Client: How does a binder cover a helical surface where greasy methionine, valine and phenylalanine side chains lie among hydroxyls and charges? My target is a TetR/AcrR family transcriptional regulator from Desulfovibrio.

Target sequence: MPRPSRKIAIMQAAARLFAAKGYNAVSVRDIAAEMELTPASLYYYFPDKETLYRQTLVMVFTGVQSAFKAPQGTTGIEKMECLIRNVVTYCCGNPIFTRLLLRELNEGLEERLHFLADSVFATLHENFIKILAQYGIRDTERIMESIESSLIGYLQLSRVSHSLRHYAGHPLTAAVIAERICAQIRRELQP

Starting minibinder: MTEEEYDRAERYAQEYYDMYLDYAEEGGDSDDDEDSLFLNFLYSQYVWFQERIAAYRRERRRRR

The predicted pose of the binder on its target:
Amino acid sequence: MPRPSRKIAIMQAAARLFAAKGYNAVSVRDIAAEMELTPASLYYYFPDKETLYRQTLVMVFTGVQSAFKAPQGTTGIEKMECLIRNVVTYCCGNPIFTRLLLRELNEGLEERLHFLADSVFATLHENFIKILAQYGIRDTERIMESIESSLIGYLQLSRVSHSLRHYAGHPLTAAVIAERICAQIRRELQP
Amino acid sequence: MTEEEYDRAERYAQEYYDMYLDYAEEGGDSDDDEDSLFLNFLYSQYVWFQERIAAYRRERRRRR
């Protein structure tokens, strides 16, 4: 019967609170209360809020690697489209991941963004580009930029899509977003 | 890589190594796949930064 370590369980509770309220609005006391711990007990595991938050972000963003699984498809483009669908499905199915990502991109402190950019984001970006290169996709840096910008745009838009009249009853689901990104990239790859 | 980027790489390598050791000790009796994925990522980050550090040091030695 698998169970997370105590530190991971604390970070999972912290991730929920940080995603919902943002870094500044969450205290160590709030997280301790969520875990039914005293603040002193939580400080035993994490010396301060910034350390807890940085390690929480690393844990949460690491999870997207599960979407980099072996693709289905005959051609390199089909494999790329499968990978895009997997990533979109992951983001749409993991709202804590998506909310923390968007919060940091929009509101993150310079030093923390630098840490994330140089470590977690750089590694994930390079891994994705290597996978695209293995599929025979050319111009992988520019294609990756197109994928990233479109995904972030659709994730932001999906936050309000139920309120926009032309999306009423037709939400931006993972399947819709993935197909729109795939269609865009197919056009960009055509001569 | 700049000297500033090198200094950051050394700090980040140390941070990821410390996290790895810390979580490896605490999660030693867990078979949770999510714990293993996180631990493996921490170690891979450490290795990645160490490779960049080593490359910078080789280049610096060539320049004298």
């Amino acid at each position: 019967m698998p169970r997370p370590s105590r530190k991971i369980a604390i970070m999972q509770a912290a991730a929920r609170l940080f995603a919902a309220k943002g870094y500044n609005a969450v205290s160590v006391r709030d997280i301790a209360a969520e875990m039914e711990l005293t603040p002193a007990s939580l400080y035993y595991y994490f010396p301060d809020k910034e350390t807890l938050y940085r390690q929480t972000l690393v844990m949460v963003f690491t999870g997207v690697q599960s979407a980099f699984k072996a693709p289905q498809g005959t051609t390199g483009i089909e494999k790329m489209e499968c990978l895009i669908r997997n990533v979109v499905t992951y983001c749409c199915g993991n709202p804590i991941f998506t909310r923390l990502l968007l919060r940091e991109l929009n509101e993150g402190l310079e030093e923390r963004l630098h840490f994330l950019a140089d470590s977690v984001f750089a590694t994930l970006h390079e891994n994705f580009i290597k996978i695209l290169a293995q599929y025979g996709i050319r111009d992988t840096e520019r294609i990756m930029e197109s994928i990233e910008s479109s995904l972030i745009g659709y994730l932001q838009l999906s936050r309000v899509s139920h309120s926009l009249r032309h999306y009423a009853g037709h939400p931006l689901t993972a399947a819709v977003i993935a197909e729109r990104i795939c269609a865009q990239i197919r056009r960009e790859l055509q001569p | 890589m700049t000297e500033e980027e090198y200094d950051r790489a050394e700090r980040y390598a140390q941070e990821y190594y410390d996290m790895y050791l810390d979580y490896a000790e605490e999660g030693g009796d867990s078979d949770d796949d999510e714990d293993s994925l996180f631990l493996n990522f921490l170690y891979s980050q450490y290795v990645w930064f160490q490779e960049r550090i080593a490359a910078y040091r080789r280049e610096r030695r060539r320049r004298r």

Consultant: This 64-residue design lays two helices across the site, combining aromatic packing with salt bridges. All structures and outcomes here are computed predictions, not laboratory measurements.

Client: What if the binder changes tyrosine 12 to leucine, glutamate 15 to glutamine, glutamate 26 to threonine and phenylalanine 49 to threonine?

Consultant: That mutant ranks far worse than the start. Originally, Tyr12 and Phe49 together cover the target's Phe115, Asp118 and Ser119, while Glu15 pairs with its Arg54 and Glu26 hydrogen-bonds to its Lys7 backbone. Losing two rings and two charges may be too much, but the mutant cannot be reliably placed, and no single mutation can be blamed.

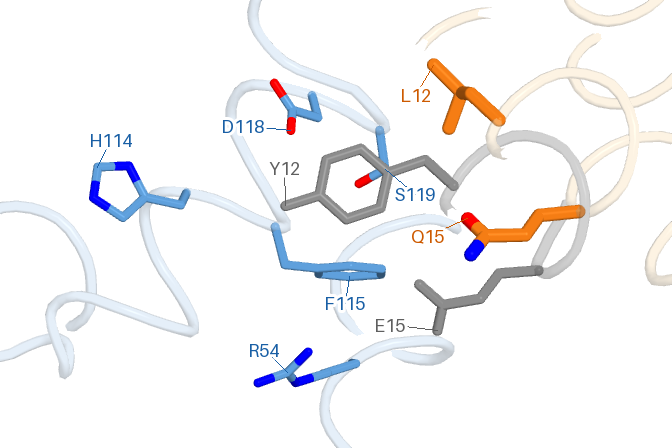
Tyrosine 12 to leucine and glutamate 15 to glutamine, with old side chains gray, new ones orange, and target residues including Arg54, Phe115 and Asp118 blue. The close-ups each come from a single predicted structure, whose polar contacts are dashed; a bond that most other predictions lack is treated as absent in the text.

Client: And arginine 8 to histidine, leucine 37 to isoleucine and phenylalanine 38 to tyrosine?

Consultant: Predicted binding is greatly reduced, leaving no trustworthy arrangement to inspect. In the starting design, Arg8 pairs with target Asp118, Leu37 grazes the surface, and Phe38 nestles against target Ile8, Met11, Val58 and Met59. A hydroxyl might suit that nonpolar patch poorly, though losing arginine's charge could also matter.

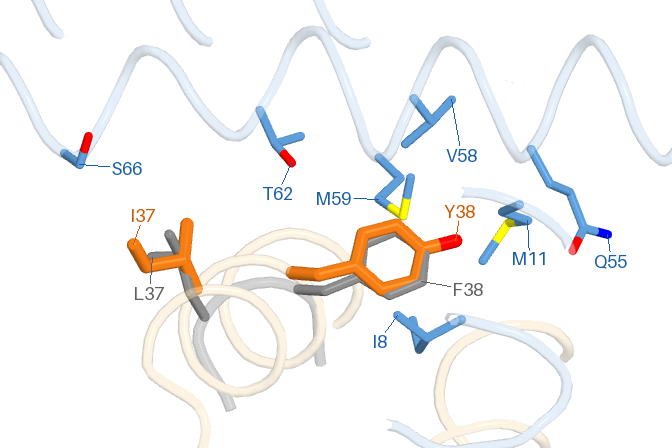
Phenylalanine 38 to tyrosine and leucine 37 to isoleucine, with target Met11, Val58, Met59 and Thr62.

Client: What about tyrosine 16 to glutamine, tyrosine 23 to phenylalanine and phenylalanine 41 to glycine?

Consultant: This also ranks far worse, and its placement is uncertain. It gives up the Tyr16 and Phe41 rings, both touching target Val58, and the Tyr23 hydroxyl that bonds to target Gln55. Glycine may also loosen the second helix, but these effects cannot be separated.

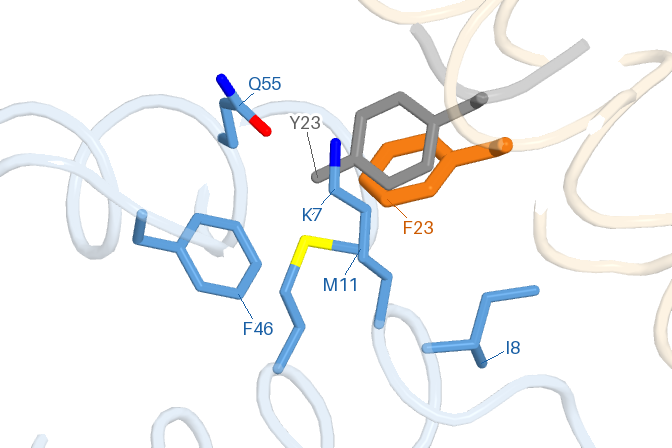
Tyrosine 23 to phenylalanine, near target Lys7, Ile8, Met11 and Gln55.

Client: Suppose we combine tyrosine 16 to phenylalanine, serine 30 to asparagine, aspartate 35 to serine and tryptophan 48 to phenylalanine.

Consultant: Predicted binding is improved, making this the current lead. Phe16 retains packing against target Val58, Phe115 and Ser119, so the lost hydrogen bond to Ser119 seems dispensable. Ser35 eases away from target Ile8, Phe48 loses tryptophan's hydrogen bond to target Glu126, and loop residue 30 has no lasting partner either way. These contacts do not explain the gain, and all four mutations carry forward together.

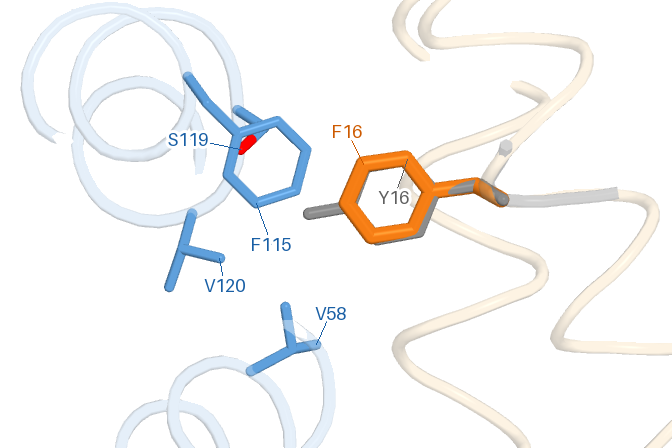
Tyrosine 16 to phenylalanine, beside target Val58, Phe115 and Ser119.

Client: How does glutamine 50 to methionine fare?

Consultant: It ranks about level with the current lead and is not kept. Neither side chain at this second-helix position engages the target consistently.

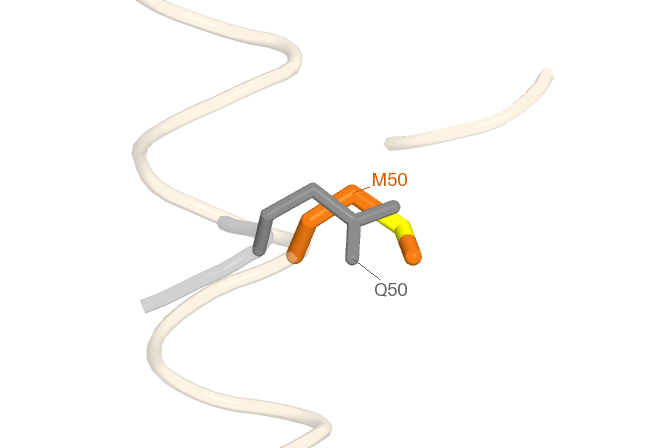
Glutamine 50 to methionine, with no target residue near enough to show.

Client: And methionine 19 to phenylalanine?

Consultant: The mutant ranks worse. On the first helix, Met19 rests against target Gln55, and the ring additionally reaches Met11 and Val58. However, the binder's neighboring Tyr23 loses its packing against target Lys7 and Met11 and its hydrogen bond to Gln55. The rigid ring probably crowds a useful neighbor, so methionine stays.

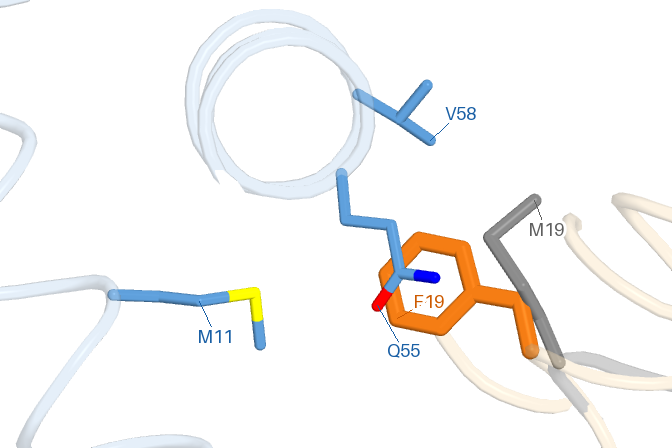
Methionine 19 to phenylalanine, with target Met11, Gln55 and Val58.

Client: What if methionine 19 to phenylalanine comes with aspartate 32 to leucine, phenylalanine 38 to histidine and phenylalanine 49 to tyrosine?

Consultant: Predicted binding is sharply reduced, and no dependable complex emerges. In the current lead, Asp32 touches target Pro2, Phe49 meets target Asp118 and Ser119, and Phe38 occupies the methionine-rich patch. Polar histidine in that patch plausibly adds to the cost of Phe19, although the other mutations may contribute.

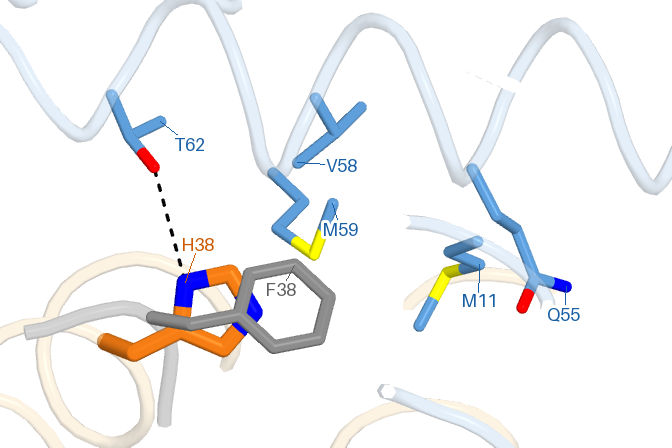
Phenylalanine 38 to histidine, among target Met11, Val58 and Met59.

Client: Consider tyrosine 12 to leucine, glutamate 26 to arginine, aspartate 32 to glutamine and phenylalanine 41 to tyrosine.

Consultant: That combination ranks far worse, with its geometry unresolved. It removes Tyr12's ring from target Phe115, alters the loop by target Pro2, and puts a positive charge where Glu26 meets target Lys7. It also adds a hydroxyl to a ring lying against target Val58 and Val120. Any of these could hurt.

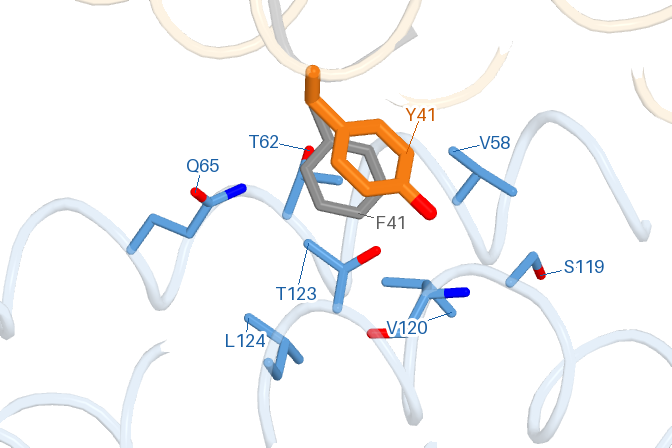
Phenylalanine 41 to tyrosine, near target Val58, Thr62, Val120 and Thr123.

Client: What does phenylalanine 49 to histidine do?

Consultant: It ranks better and joins the current lead. His49, on the second helix, still lies against target Asp118 and Ser119 and adds a hydrogen bond to Ser119. A small polar ring seems to suit this polar edge. Nearby, binder Arg8 and Tyr12 gain contact with target His114, and Tyr12 bonds to the target's Phe115 backbone, although binder Phe41 leaves target Thr123.

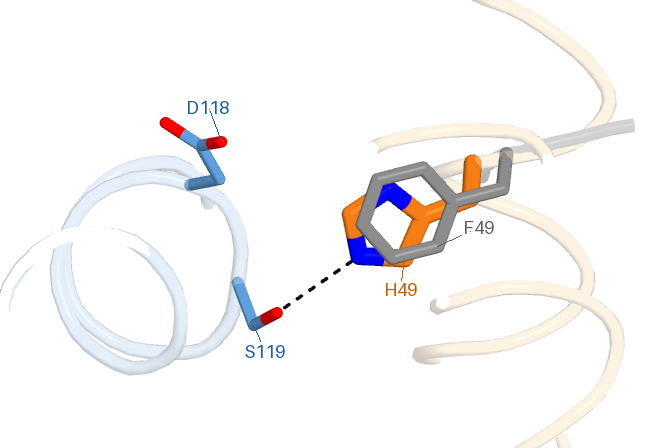
Phenylalanine 49 to histidine, beside target Asp118 and Ser119.

Client: And glutamine 45 to isoleucine, one turn along that helix?

Consultant: Predicted binding is improved, so this is kept too. Gln45 touches target Ser119 and hydrogen-bonds to the Val120 backbone and Thr123, whereas Ile45 packs against all three. Binder Phe41 gains target Thr123 and Leu124, and binder Leu37 gains Thr62, while Glu15 loses its salt bridge to target Arg54. Nonpolar packing may be worth more here than hydrogen bonds that require stripping water from an amide.

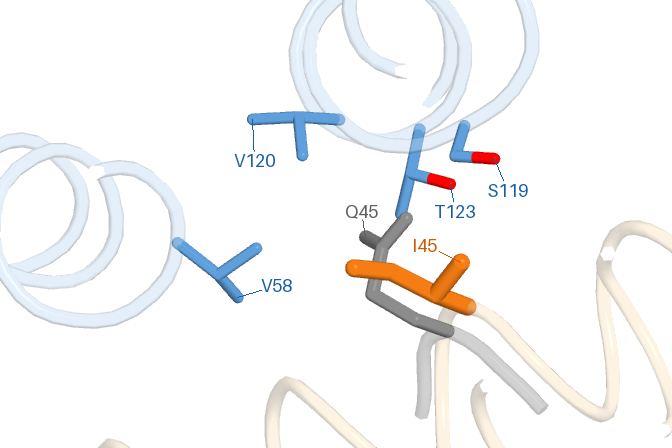
Glutamine 45 to isoleucine, with target Ser119, Val120 and Thr123.

Client: How about glutamate 5 to glutamine, glycine 27 to valine and aspartate 31 to proline?

Consultant: This mutant ranks better, and all three mutations enter the current lead. Residue 5 has no regular target contact, Val27 now brushes target Ile8, and Pro31 drops a faint contact with target Pro2. That explains little. Replacing glycine and adding proline might stiffen the connection between the helices, but neither mutation is isolated.

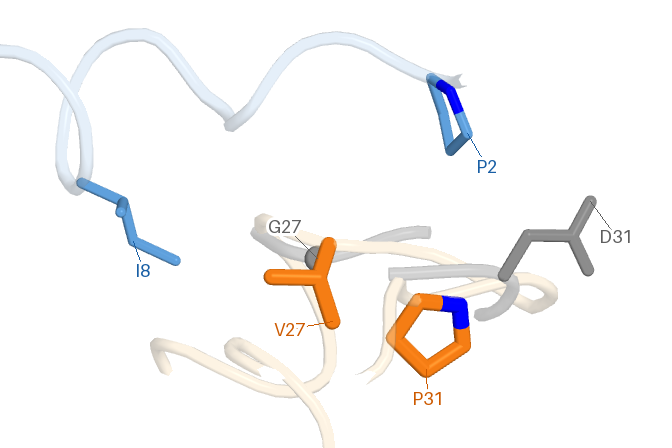
Glycine 27 to valine and aspartate 31 to proline, with target Pro2 and Ile8.

Client: What happens with glutamate 4 to alanine?

Consultant: Predicted binding is essentially unchanged, so glutamate stays. This position, early in the first helix, lies outside the interface with either side chain.

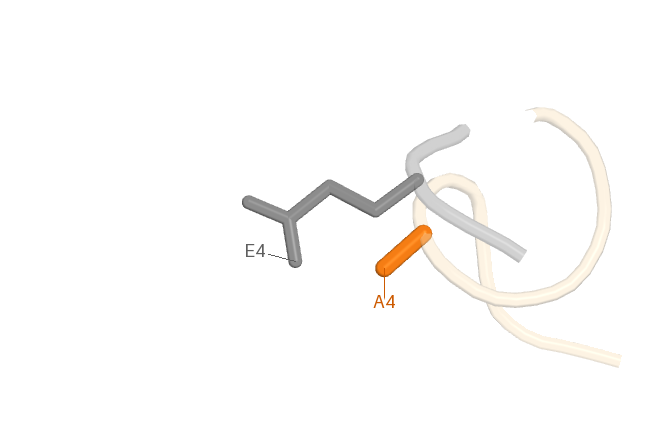
Glutamate 4 to alanine, with no target residue within drawing range.

Client: And phenylalanine 41 to alanine?

Consultant: It ranks about the same, and the current lead stands. Phe41 spans target Val58, Thr62, Gln65, Val120, Thr123 and Leu124, while alanine reaches only Thr62. Other contacts may compensate, as binder Leu37 gains target Gly63 and Ser66, and Glu15 again pairs with target Arg54. So extensive contact need not make a residue essential, and the earlier glycine mutant's decline cannot simply be assigned to losing this ring.

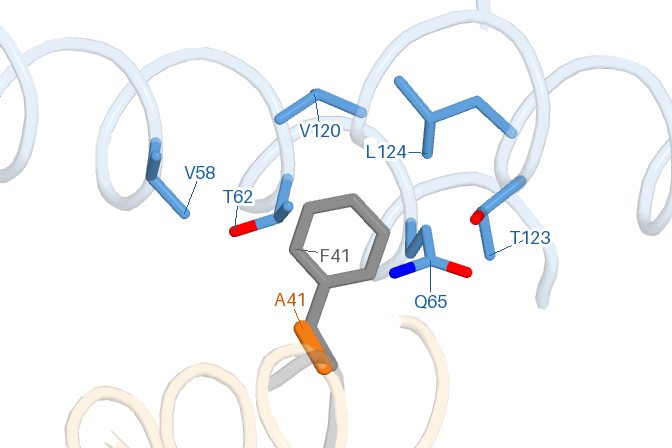
Phenylalanine 41 to alanine, opposite target Val58, Thr62, Val120 and Leu124.

Client: What about leucine 37 to serine?

Consultant: The ranking hardly moves, and leucine is retained. Leu37 leans on target Thr62, which serine only skims, suggesting that this contact contributes little while Phe41 is present.

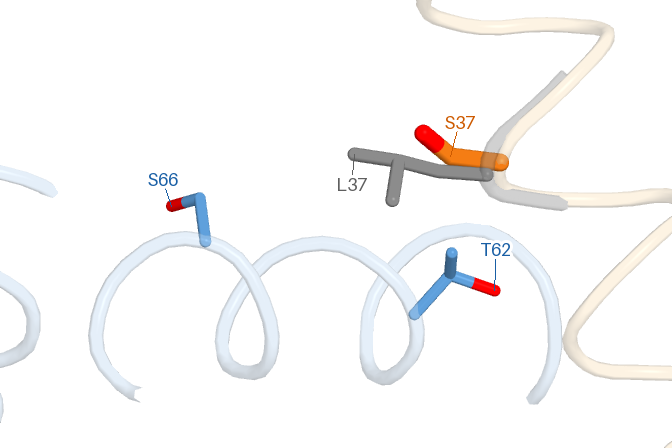
Leucine 37 to serine, near target Thr62 and Ser66.

Client: And phenylalanine 38 to alanine?

Consultant: Predicted binding is greatly reduced. Alanine loses the ring's hold on target Met11, Val58 and Met59, and binder Tyr23 also loses target Lys7, Met11 and its hydrogen bond to Gln55. New contacts from binder Glu15 to target Arg54 and binder Phe16 to target Val120 do not make up for it. Phe38 appears to fill the patch and support Tyr23, consistent with the poor rankings of the mutants carrying tyrosine or histidine here.

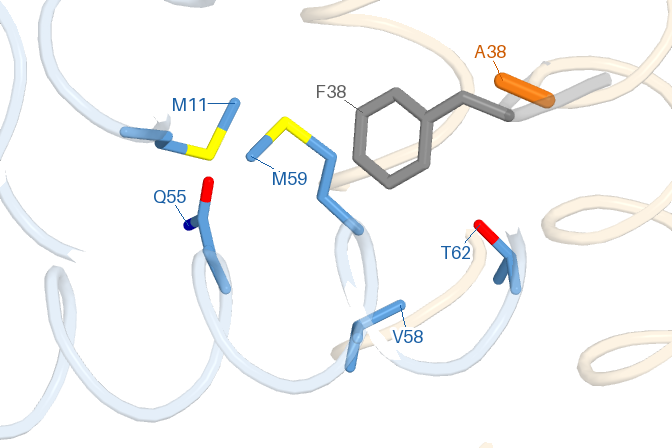
Phenylalanine 38 to alanine, facing target Met11, Val58 and Met59.

Client: Which design comes out best overall?

Consultant: The current lead, which ranks far better than the start and has a confidently predicted interface. It carries Gln5, Phe16, Val27, Asn30, Pro31, Ser35, Ile45, Phe48 and His49.

Final sequence: MTEEQYDRAERYAQEFYDMYLDYAEEVGDNPDDESSLFLNFLYSIYVFHQERIAAYRRERRRRR

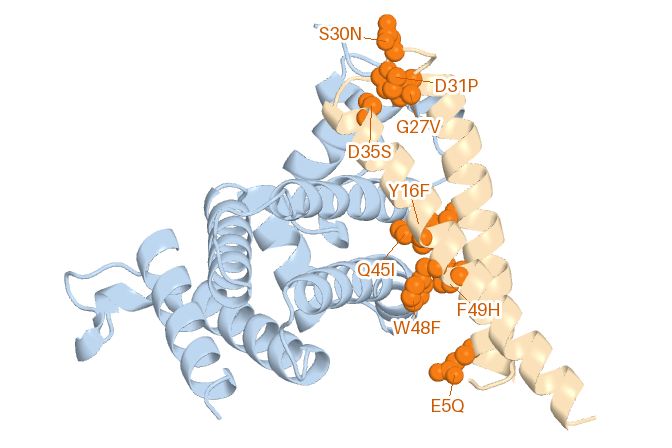
The final complex, with the target pale blue, the binder pale orange and side chains differing from the start as orange spheres.

Client: So what does this target want from a binder?

Consultant: The predictions favor a nonpolar ring at binder position 38 against target Met11, Val58 and Met59, with flexible Met19 leaving Tyr23 room to bond to target Gln55. They favor branched, nonpolar isoleucine at 45 against target Val120 and Thr123, and hydrogen-bonding histidine at 49 beside target Ser119. Binder Tyr12 and Phe16 cover target Phe115, while Arg8 and Asp22 pair with target Asp118 and Lys7, though their individual worth is untested.

Positions 37 and 41 each tolerate a smaller residue. The predictions argue against shrinking Phe38, against a bulky ring at 19 and, less certainly, against polar groups at 38.